# Nanobody design against a Lachnospiraceae sporulation protein

Target, sporulation protein from Lachnospiraceae bacterium: MKRKPISYVSEHFNLPQDIINGACIVTSYGNRYVYIENYKGIMEYTDDFIRIQGKNCKVLIKGKSLSIYYYGDNDMRVDGKIESVNYTI

Starting nanobody, numbered sequentially rather than by an antibody scheme: QVQLVESGGGSVQAGGSLRLSCAASGKVSLVRVMGWFRQAPGKEREGVAALRKSDGSTYYADSVKGRFTVSLDNAKNTVYLQMNSLKPEDTALYYCAAGLMFPGEDEIFENYNYWGQGTQVTVSA

Predicted complex (target, then binder):
Amino acid sequence: MKRKPISYVSEHFNLPQDIINGACIVTSYGNRYVYIENYKGIMEYTDDFIRIQGKNCKVLIKGKSLSIYYYGDNDMRVDGKIESVNYTI
Amino acid sequence: QVQLVESGGGSVQAGGSLRLSCAASGKVSLVRVMGWFRQAPGKEREGVAALRKSDGSTYYADSVKGRFTVSLDNAKNTVYLQMNSLKPEDTALYYCAAGLMFPGEDEIFENYNYWGQGTQVTVSA
């Protein structure tokens, strides 16, 4: 699966780089996969929810049978039956 | 989803040495930092030593620098705390902890997700 912070979109629409570099980037593929980038790491992890710490906010993924397919320095993939993705402070 | 089991605690006279072990099991591939904490009765829990897995860097509280050494055996998923030149003020319940965050140096003792039950270290004068 490929993530798309698409450089074509950034170049074409002149997106602010400091916003992109500072925020978590969340990409949902239906309700089955979520890719997350630009995080500081995982705060909590259960079968029902995963809380991810970003620089300025947290990302809360709720669902069922949640699992982390991979967890890298800069990006991760969450699999499962995704019910919601929320930003909190 | 990470279980931590400490061992190696005990009683020793001042000046002695102990080696604590912490075996990690479960989803250990998600772990990014391992740490040792301690808590004496009536005191707040404090960070003692930590190892960042990304680069193998080690960090120590000022009170234990030069006396304690943290290390990791990746093959056994076991972190160790070698405690030398022990003092009575080192008496505490020692906890192993594992974190999933990618910490910087100023965050090395923060945001630990999983904790062991603790092992007692008692240092007699």
């Amino acid at each position: 699966m490929k993530r798309k912070p698409i450089s074509y979109v950034s170049e074409h629409f002149n997106l602010p780089q400091d916003i992109i570099n500072g925020a978590c980037i969340v990409t949902s593929y239906g309700n089955r996969y979520v890719y997350i980038e630009n995080y500081k790491g995982i705060m909590e992890y259960t079968d029902d929810f995963i809380r991810i710490q970003g620089k300025n906010c947290k990302v809360l993924i709720k669902g069922k049978s949640l699992s982390i397919y991979y967890y890298g320095d800069n990006d991760m993939r969450v699999d499962g039956k995704i019910e919601s993705v929320n930003y909190t402070i | 989803q990470v279980q931590l089991v400490e061992s190696g605690g005990g009683s020793v006279q001042a000046g002695g040495s102990l080696r604590l072990s912490c075996a990690a099991s479960g989803k250990v591939s998600l772990v990014r930092v391992m740490g040792w904490f301690r808590q004496a009765p009536g005191k707040e829990r404090e960070g003692v030593a930590a190892l960042r897995k990304s680069d193998g860097s080690t960090y120590y509280a000022d009170s234990v620098k030069g006396r304690f050494t943290v290390s990791l055996d990746n093959a056994k998923n076991t972190v160790y705390l070698q405690m030398n030149s022990l003092k009575p003020e080192d008496t505490a319940l020692y906890y192993c902890a594992a974190g999933l965050m990618f910490p910087g140096e100023d965050e090395i003792f923060e945001n630990y997700n999983y904790w062991g039950q603790g092992t007692q270290v008692t240092v007699s004068a």

All structures and outcomes described here are model predictions, and none has been checked by experiment.

## Trial 1: F102W

This replacement enlarged an aromatic residue in CDR3. The starting design had no reliable pose, so the contacts of F102 were unknown. The modelled interface improved, and the variant became the current lead. W102 made no consistent contact with the target, leaving the gain unexplained.

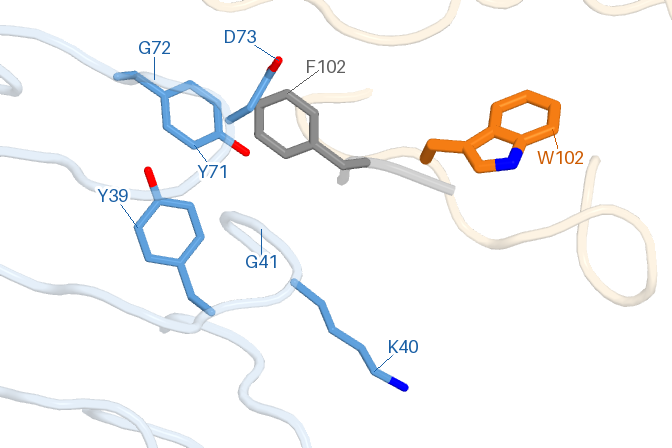
F102W near target K40, Y71 and D73, with the old side chain gray, the new one orange and target residues blue. Each close-up shows one of several predicted models, with close polar atoms joined by dashes; only those that persist from model to model count as bonds in the text.

## Trial 2: L30N + N113L + Y114R

In CDR1, L30 lay against target Y45, I68 and Y71. In CDR3, N113 hydrogen-bonded to the target's M43 backbone, and Y114 grazed target Y45. Replacing all three made the modelled interface deteriorate sharply, with no dependable pose left. Lost hydrophobic packing and a lost hydrogen bond may both have contributed.

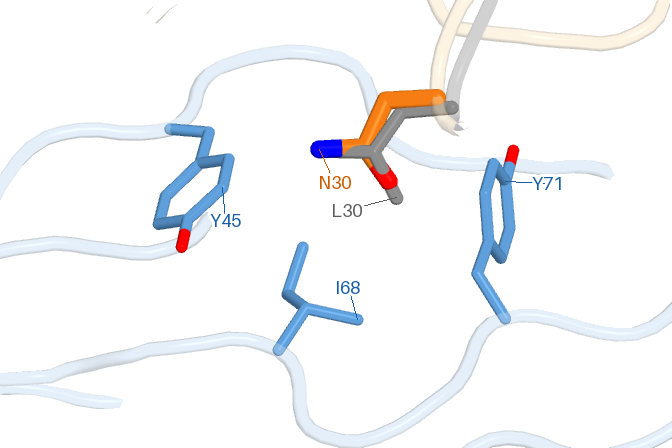
L30N, laid onto the earlier pose, with target Y45, I68 and Y71.

## Trial 3: S29R + L30I + M101L

S29 in CDR1 had no regular contact, L30 touched target Y45, I68 and Y71, and M101 in CDR3 covered target K40, G41, I42 and Q53. The modelled interface improved greatly, and all three replacements entered the current lead.

In a shifted pose, R29 rested on target I68 and hydrogen-bonded to its backbone. I30 met target I42, Y45 and Y71, while L101 met target K40, G41, M43 and Q53. Binder K27 moved its hydrogen bond from the side chain of target Y45 to the backbone, and binder R32 exchanged the target's Y71 backbone for those of K40 and G72. The gain probably reflected this overall reseating and could not be assigned to one replacement.

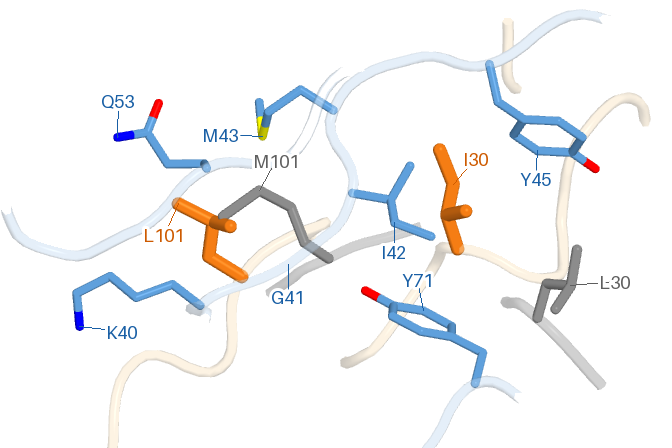
M101L and L30I with target G41, I42, M43, Y45 and Y71.

## Trial 4: K27F + R52Y + L100R

K27 in CDR1 lay along target Y45 and bonded to its backbone, R52 in CDR2 formed a salt bridge with target D73, and L100 in CDR3 contacted target M43. A severe deterioration of the modelled interface followed, and the binder could not be placed reliably. Likely costs included removing a charge pair and putting a charge beside a nonpolar methionine.

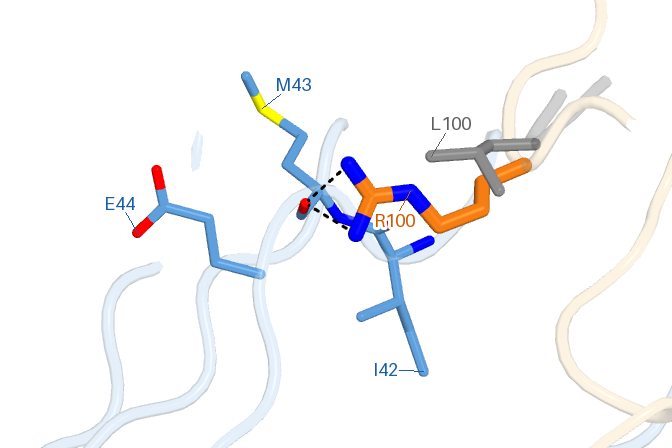
L100R with target I42, M43 and E44.

## Trial 5: I30A

I30 sat among target I42, Y45 and Y71. With alanine there, the modelled interface deteriorated drastically and the pose became uncertain. A methyl group was presumably too small to fill this hydrophobic patch.

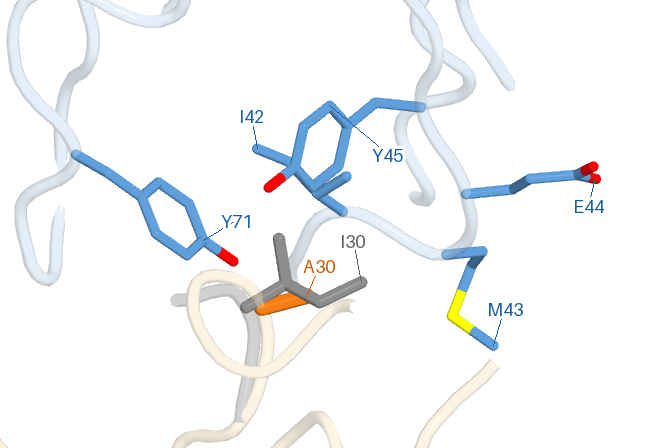
I30A, laid onto the earlier pose, with target I42, Y45 and Y71.

## Trial 6: I30P + S54K + L101F

I30 occupied that same patch, S54 in CDR2 hydrogen-bonded to target D73, and L101 covered target K40, G41, M43 and Q53. The modelled interface deteriorated heavily, leaving no credible pose. Proline may have distorted CDR1, or phenylalanine crowded its site, but the effects could not be separated.

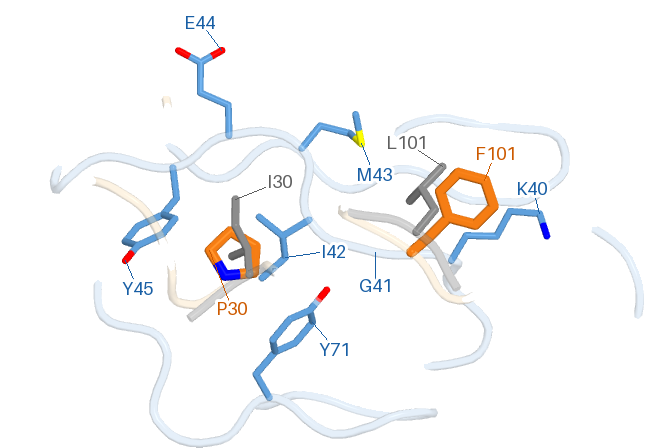
I30P and L101F, laid onto the earlier pose, with target G41, I42, M43 and Y45.

## Trial 7: L100E

L100 made a nonpolar contact with target M43. Glutamate caused a large deterioration of the modelled interface, and no trustworthy pose remained. A carboxylate is costly to strip of water, and methionine probably offered nothing in return.

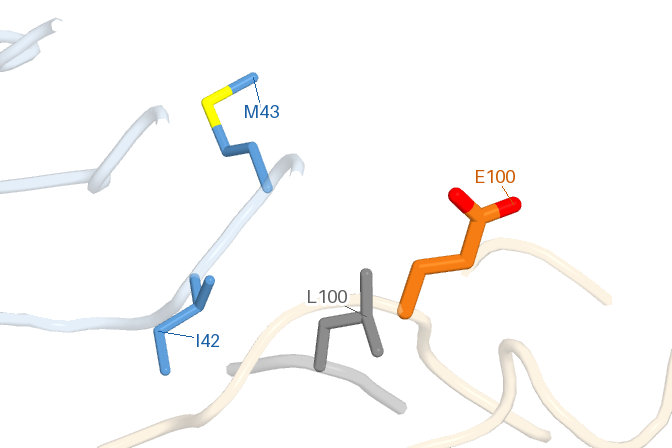
L100E with target I42 and M43.

## Trial 8: K27Y + R29Q + L100F

K27 and R29 touched target Y45 and I68, respectively, and bonded to their backbones, while L100 touched target M43. Here the modelled interface deteriorated steeply and lost its defined pose. Replacing both long, basic CDR1 side chains may have removed the backbone anchors, although the added bulk at binder position 100 could also have mattered.

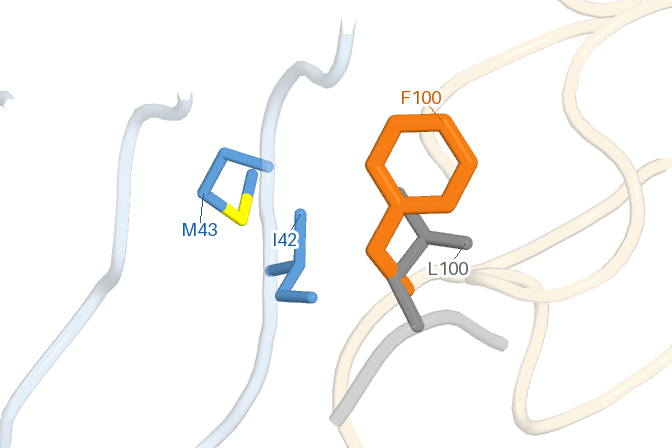
L100F with target I42 and M43.

## Trial 9: R32G

R32 in CDR1 hydrogen-bonded to the target backbone at K40, G72 and D73 and to the Y71 side chain. It also pressed against target Y71 and D73, forming a salt bridge with the latter. The modelled interface deteriorated badly with glycine, and no reliable placement emerged. Arginine's guanidinium group can serve several acceptors at once, so its removal probably dismantled a polar hub.

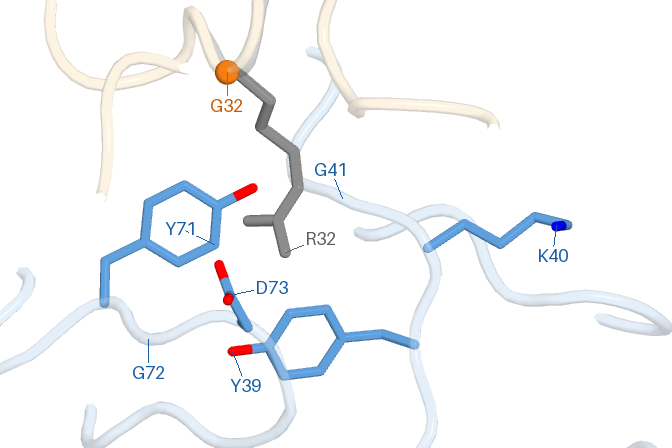
R32G, laid onto the earlier pose, with target K40, Y71, G72 and D73.

## Trial 10: R29V + L100F

R29 held target I68 through packing and a backbone bond, and L100 lay against target M43. The modelled interface deteriorated, though a pose survived. V29 touched target Y45 instead, F100 stayed on target M43, and binder I30 lost target Y71. Valine's side chain cannot donate a hydrogen bond, which may explain the decline. Phenylalanine at 100 was evidently compatible with a pose, pointing suspicion in trial 8 toward the CDR1 replacements.

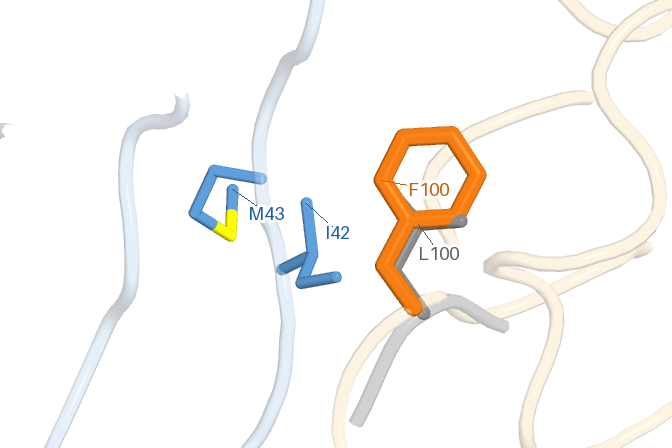
L100F beside target I42 and M43.

## Trial 11: R32Q + L101V

R32 tied together target K40, Y71, G72 and D73, while L101 spanned target K40, G41, M43 and Q53. This pair made the modelled interface deteriorate greatly, with no convincing pose. Glutamine cannot form a salt bridge and valine has less reach than leucine, so either could have been responsible.

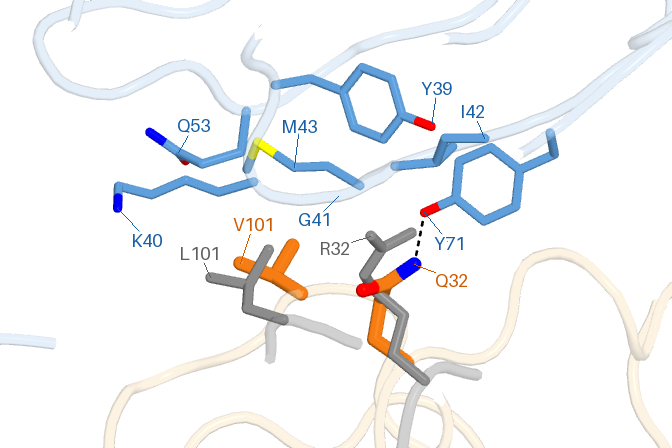
R32Q and L101V with target K40, G41, M43, Q53 and Y71.

## Trial 12: R29Y + I30L + S54N

R29 engaged target I68, I30 touched target I42, Y45 and Y71, and S54 bonded to target D73. The result was a deterioration of the modelled interface.

Y29 settled on target Y45, L30 kept only target I42 and Y71, and N54 retained the bond to target D73. Binder W102 gained hydrogen bonds to the target's K40 and D73 backbones, but binder K27 lost its packing with target Y45 and binder R32 its salt bridge. These losses, together with the missing bond to target I68, apparently outweighed the gains.

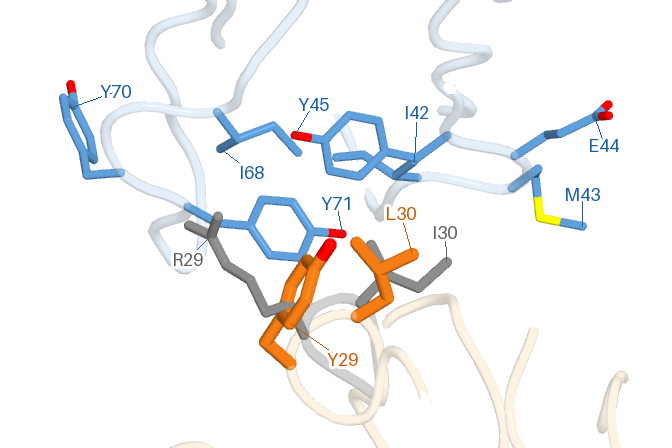
I30L and R29Y with target I42, Y45, I68 and Y71.

## Trial 13: L100W + L101D

These adjacent leucines covered target M43, with L101 also reaching target K40, G41 and Q53. The modelled interface deteriorated sharply, and the binder's position became unclear. Tryptophan may have been too bulky, and aspartate poorly suited to a site that had accepted methionine and leucine, despite nearby target K40.

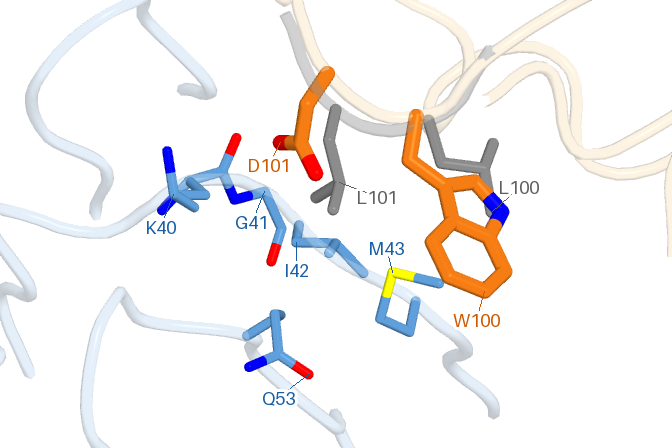
L100W and L101D, laid onto the earlier pose, with target K40, G41, M43 and Q53.

## Trial 14: R29S + I30L + K53T

R29 engaged target I68 and I30 filled the hydrophobic patch, whereas binder K53 in CDR2 had no lasting contact. The modelled interface underwent a major deterioration, leaving no dependable pose. Reversing the CDR1 replacements of trial 3 plausibly contributed. However, S29 and L30 had supported a pose earlier, so K53T or the L101 background may also have mattered.

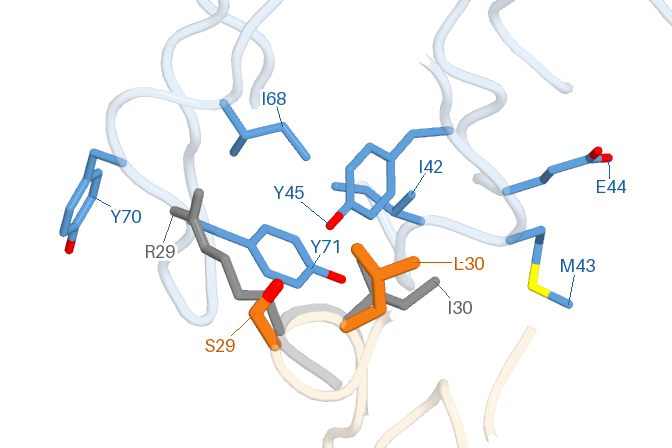
I30L and R29S, laid onto the earlier pose, with target I42, Y45, I68 and Y71.

## Trial 15: L100V + P103L

In CDR3, L100 touched target M43, and P103 had no consistent contact. With both replaced, the modelled interface improved, and the variant became the current lead.

V100 kept target M43, while L103 made no regular contact. Binder W102 gained a backbone-to-backbone hydrogen bond with target K40, and framework Q1 bonded to the target's Y45 backbone, although binder I30 lost target Y71. A smaller residue at 100 or release of the proline constraint may have let CDR3 settle against the target backbone.

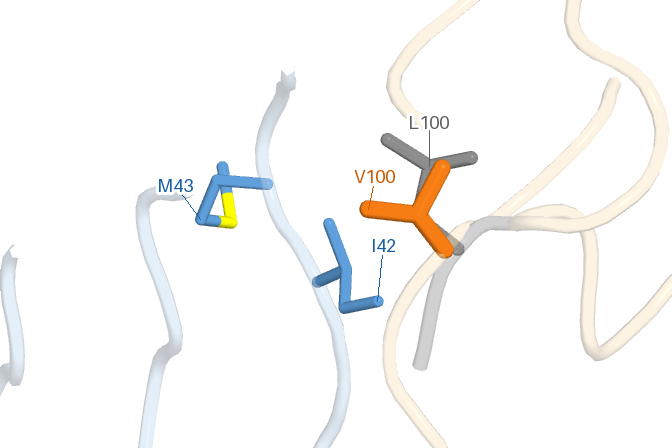
L100V with target I42 and M43.

## Trial 16: L103G

L103 had no stable contact with the target. Glycine left the modelled interface essentially unchanged, and the current lead kept leucine. G103 only brushed target K40. The leucine side chain therefore seemed to add little, suggesting that the previous gain came from valine at 100, the removal of proline, or both.

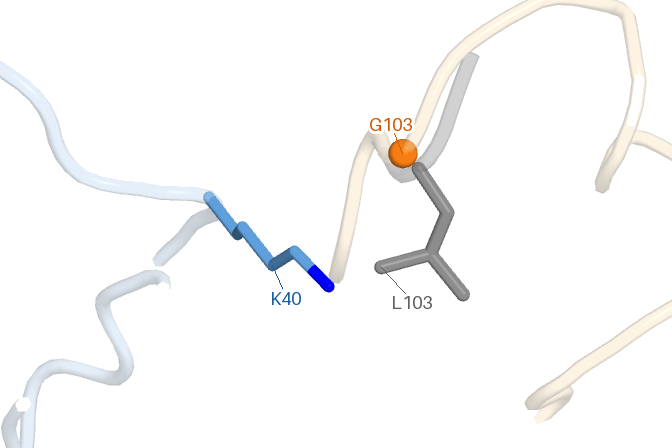
L103G with target K40.

## Trial 17: S54K

S54 hydrogen-bonded to target D73. On changing it to lysine, the modelled interface deteriorated. K54 formed a salt bridge with target D73, but binder R52 lost its own. Binder R32 gave up packing against target D73 for contacts with target Y71, and binder W102 lost its backbone bond to target K40. The added positive charge probably competed for an aspartate already served by arginines.

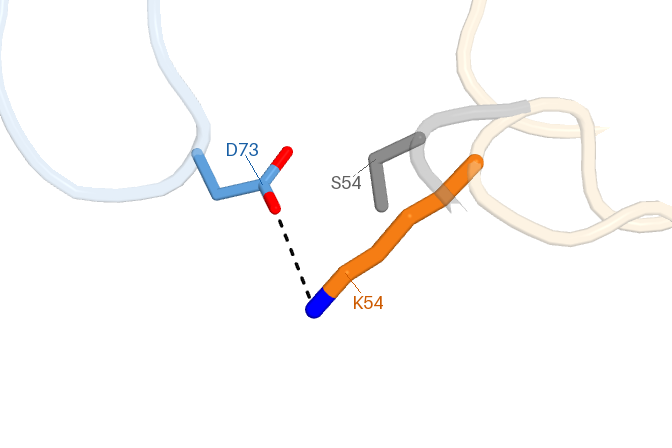
S54K with target D73.

## Trial 18: K27S + R32D + R52M

K27 engaged target Y45, R32 bonded to the target's K40, G72 and D73 backbones, and both R32 and R52 formed salt bridges with target D73. The modelled interface deteriorated severely, and no pose could be trusted. Removing these positive charges while placing a negative one near target D73 likely turned attraction into repulsion.

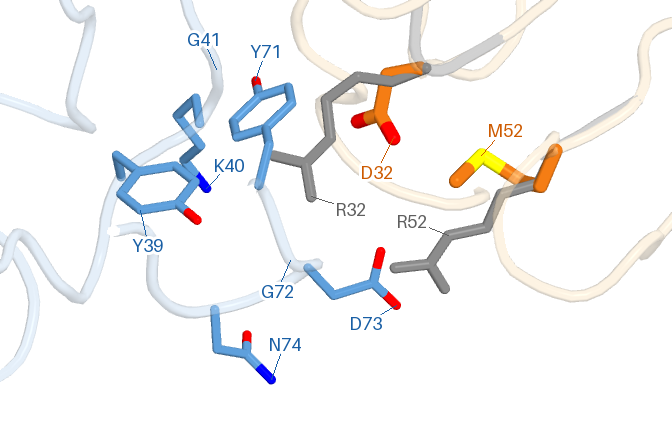
R32D and R52M, laid onto the earlier pose, with target K40, G72 and D73.

## Trial 19: R32I

R32 linked the target's K40, G72 and D73 backbones and paired with the D73 carboxylate. Isoleucine produced a large deterioration of the modelled interface, with no reliable pose. As glycine had also failed here, the site seemed to need arginine's charge and hydrogen-bond donors, for which hydrophobic bulk was no substitute.

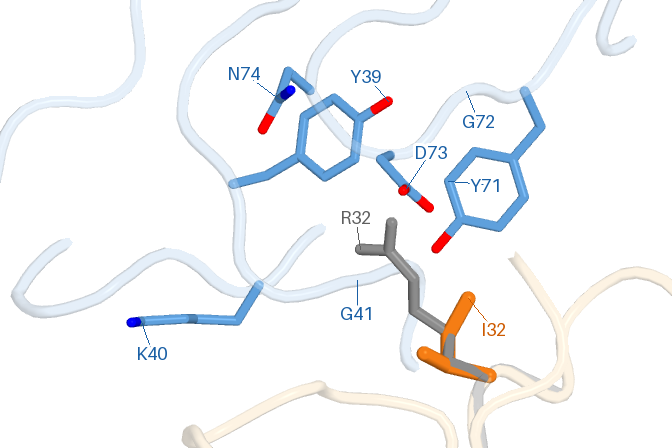
R32I, laid onto the earlier pose, with target K40, G72 and D73.

## Final design and the target's preferences

The best design came from trial 15 and carried S29R + L30I + L100V + L101L's precursor replacement M101L + F102W + P103L. Its modelled interface was confidently placed and greatly improved over the start.

Final sequence: QVQLVESGGGSVQAGGSLRLSCAASGKVRIVRVMGWFRQAPGKEREGVAALRKSDGSTYYADSVKGRFTVSLDNAKNTVYLQMNSLKPEDTALYYCAAGVLWLGEDEIFENYNYWGQGTQVTVSA

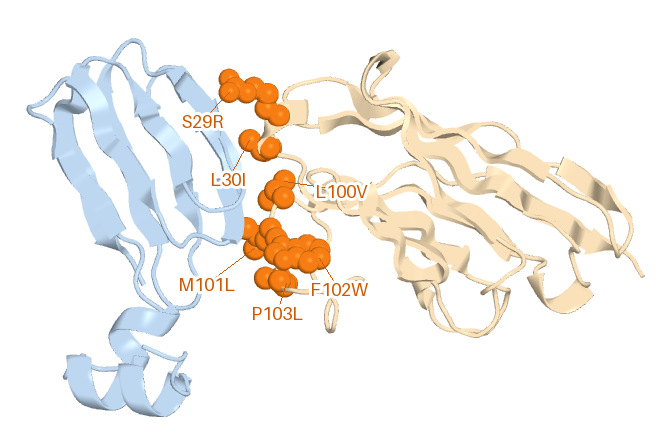
The final complex, with the target pale blue, the binder pale orange and side chains that differ from the start as orange spheres.

The predictions favored a polar anchor around target D73. Binder R32 supplied a salt bridge and backbone hydrogen bonds, supported by R52 and a small, neutral S54. Beside this anchor, they favored aliphatic side chains: I30 against target I42 and Y45, V100 against target M43, and L101 across target K40, G41, M43 and Q53. Further hydrogen bonds to the target backbone came from binder Q1 and K27 at Y45, R29 at I68, and the W102 main chain at K40. Binder position 103 accepted leucine or glycine about equally.

The clearest changes to avoid, according to the predictions, were removing R32, shrinking I30 to alanine, making position 100 acidic and adding lysine at 54. Replacing K27, R29 or R52, or moving L101 to phenylalanine, valine or aspartate, also looked unfavorable, but that evidence came only from combined replacements.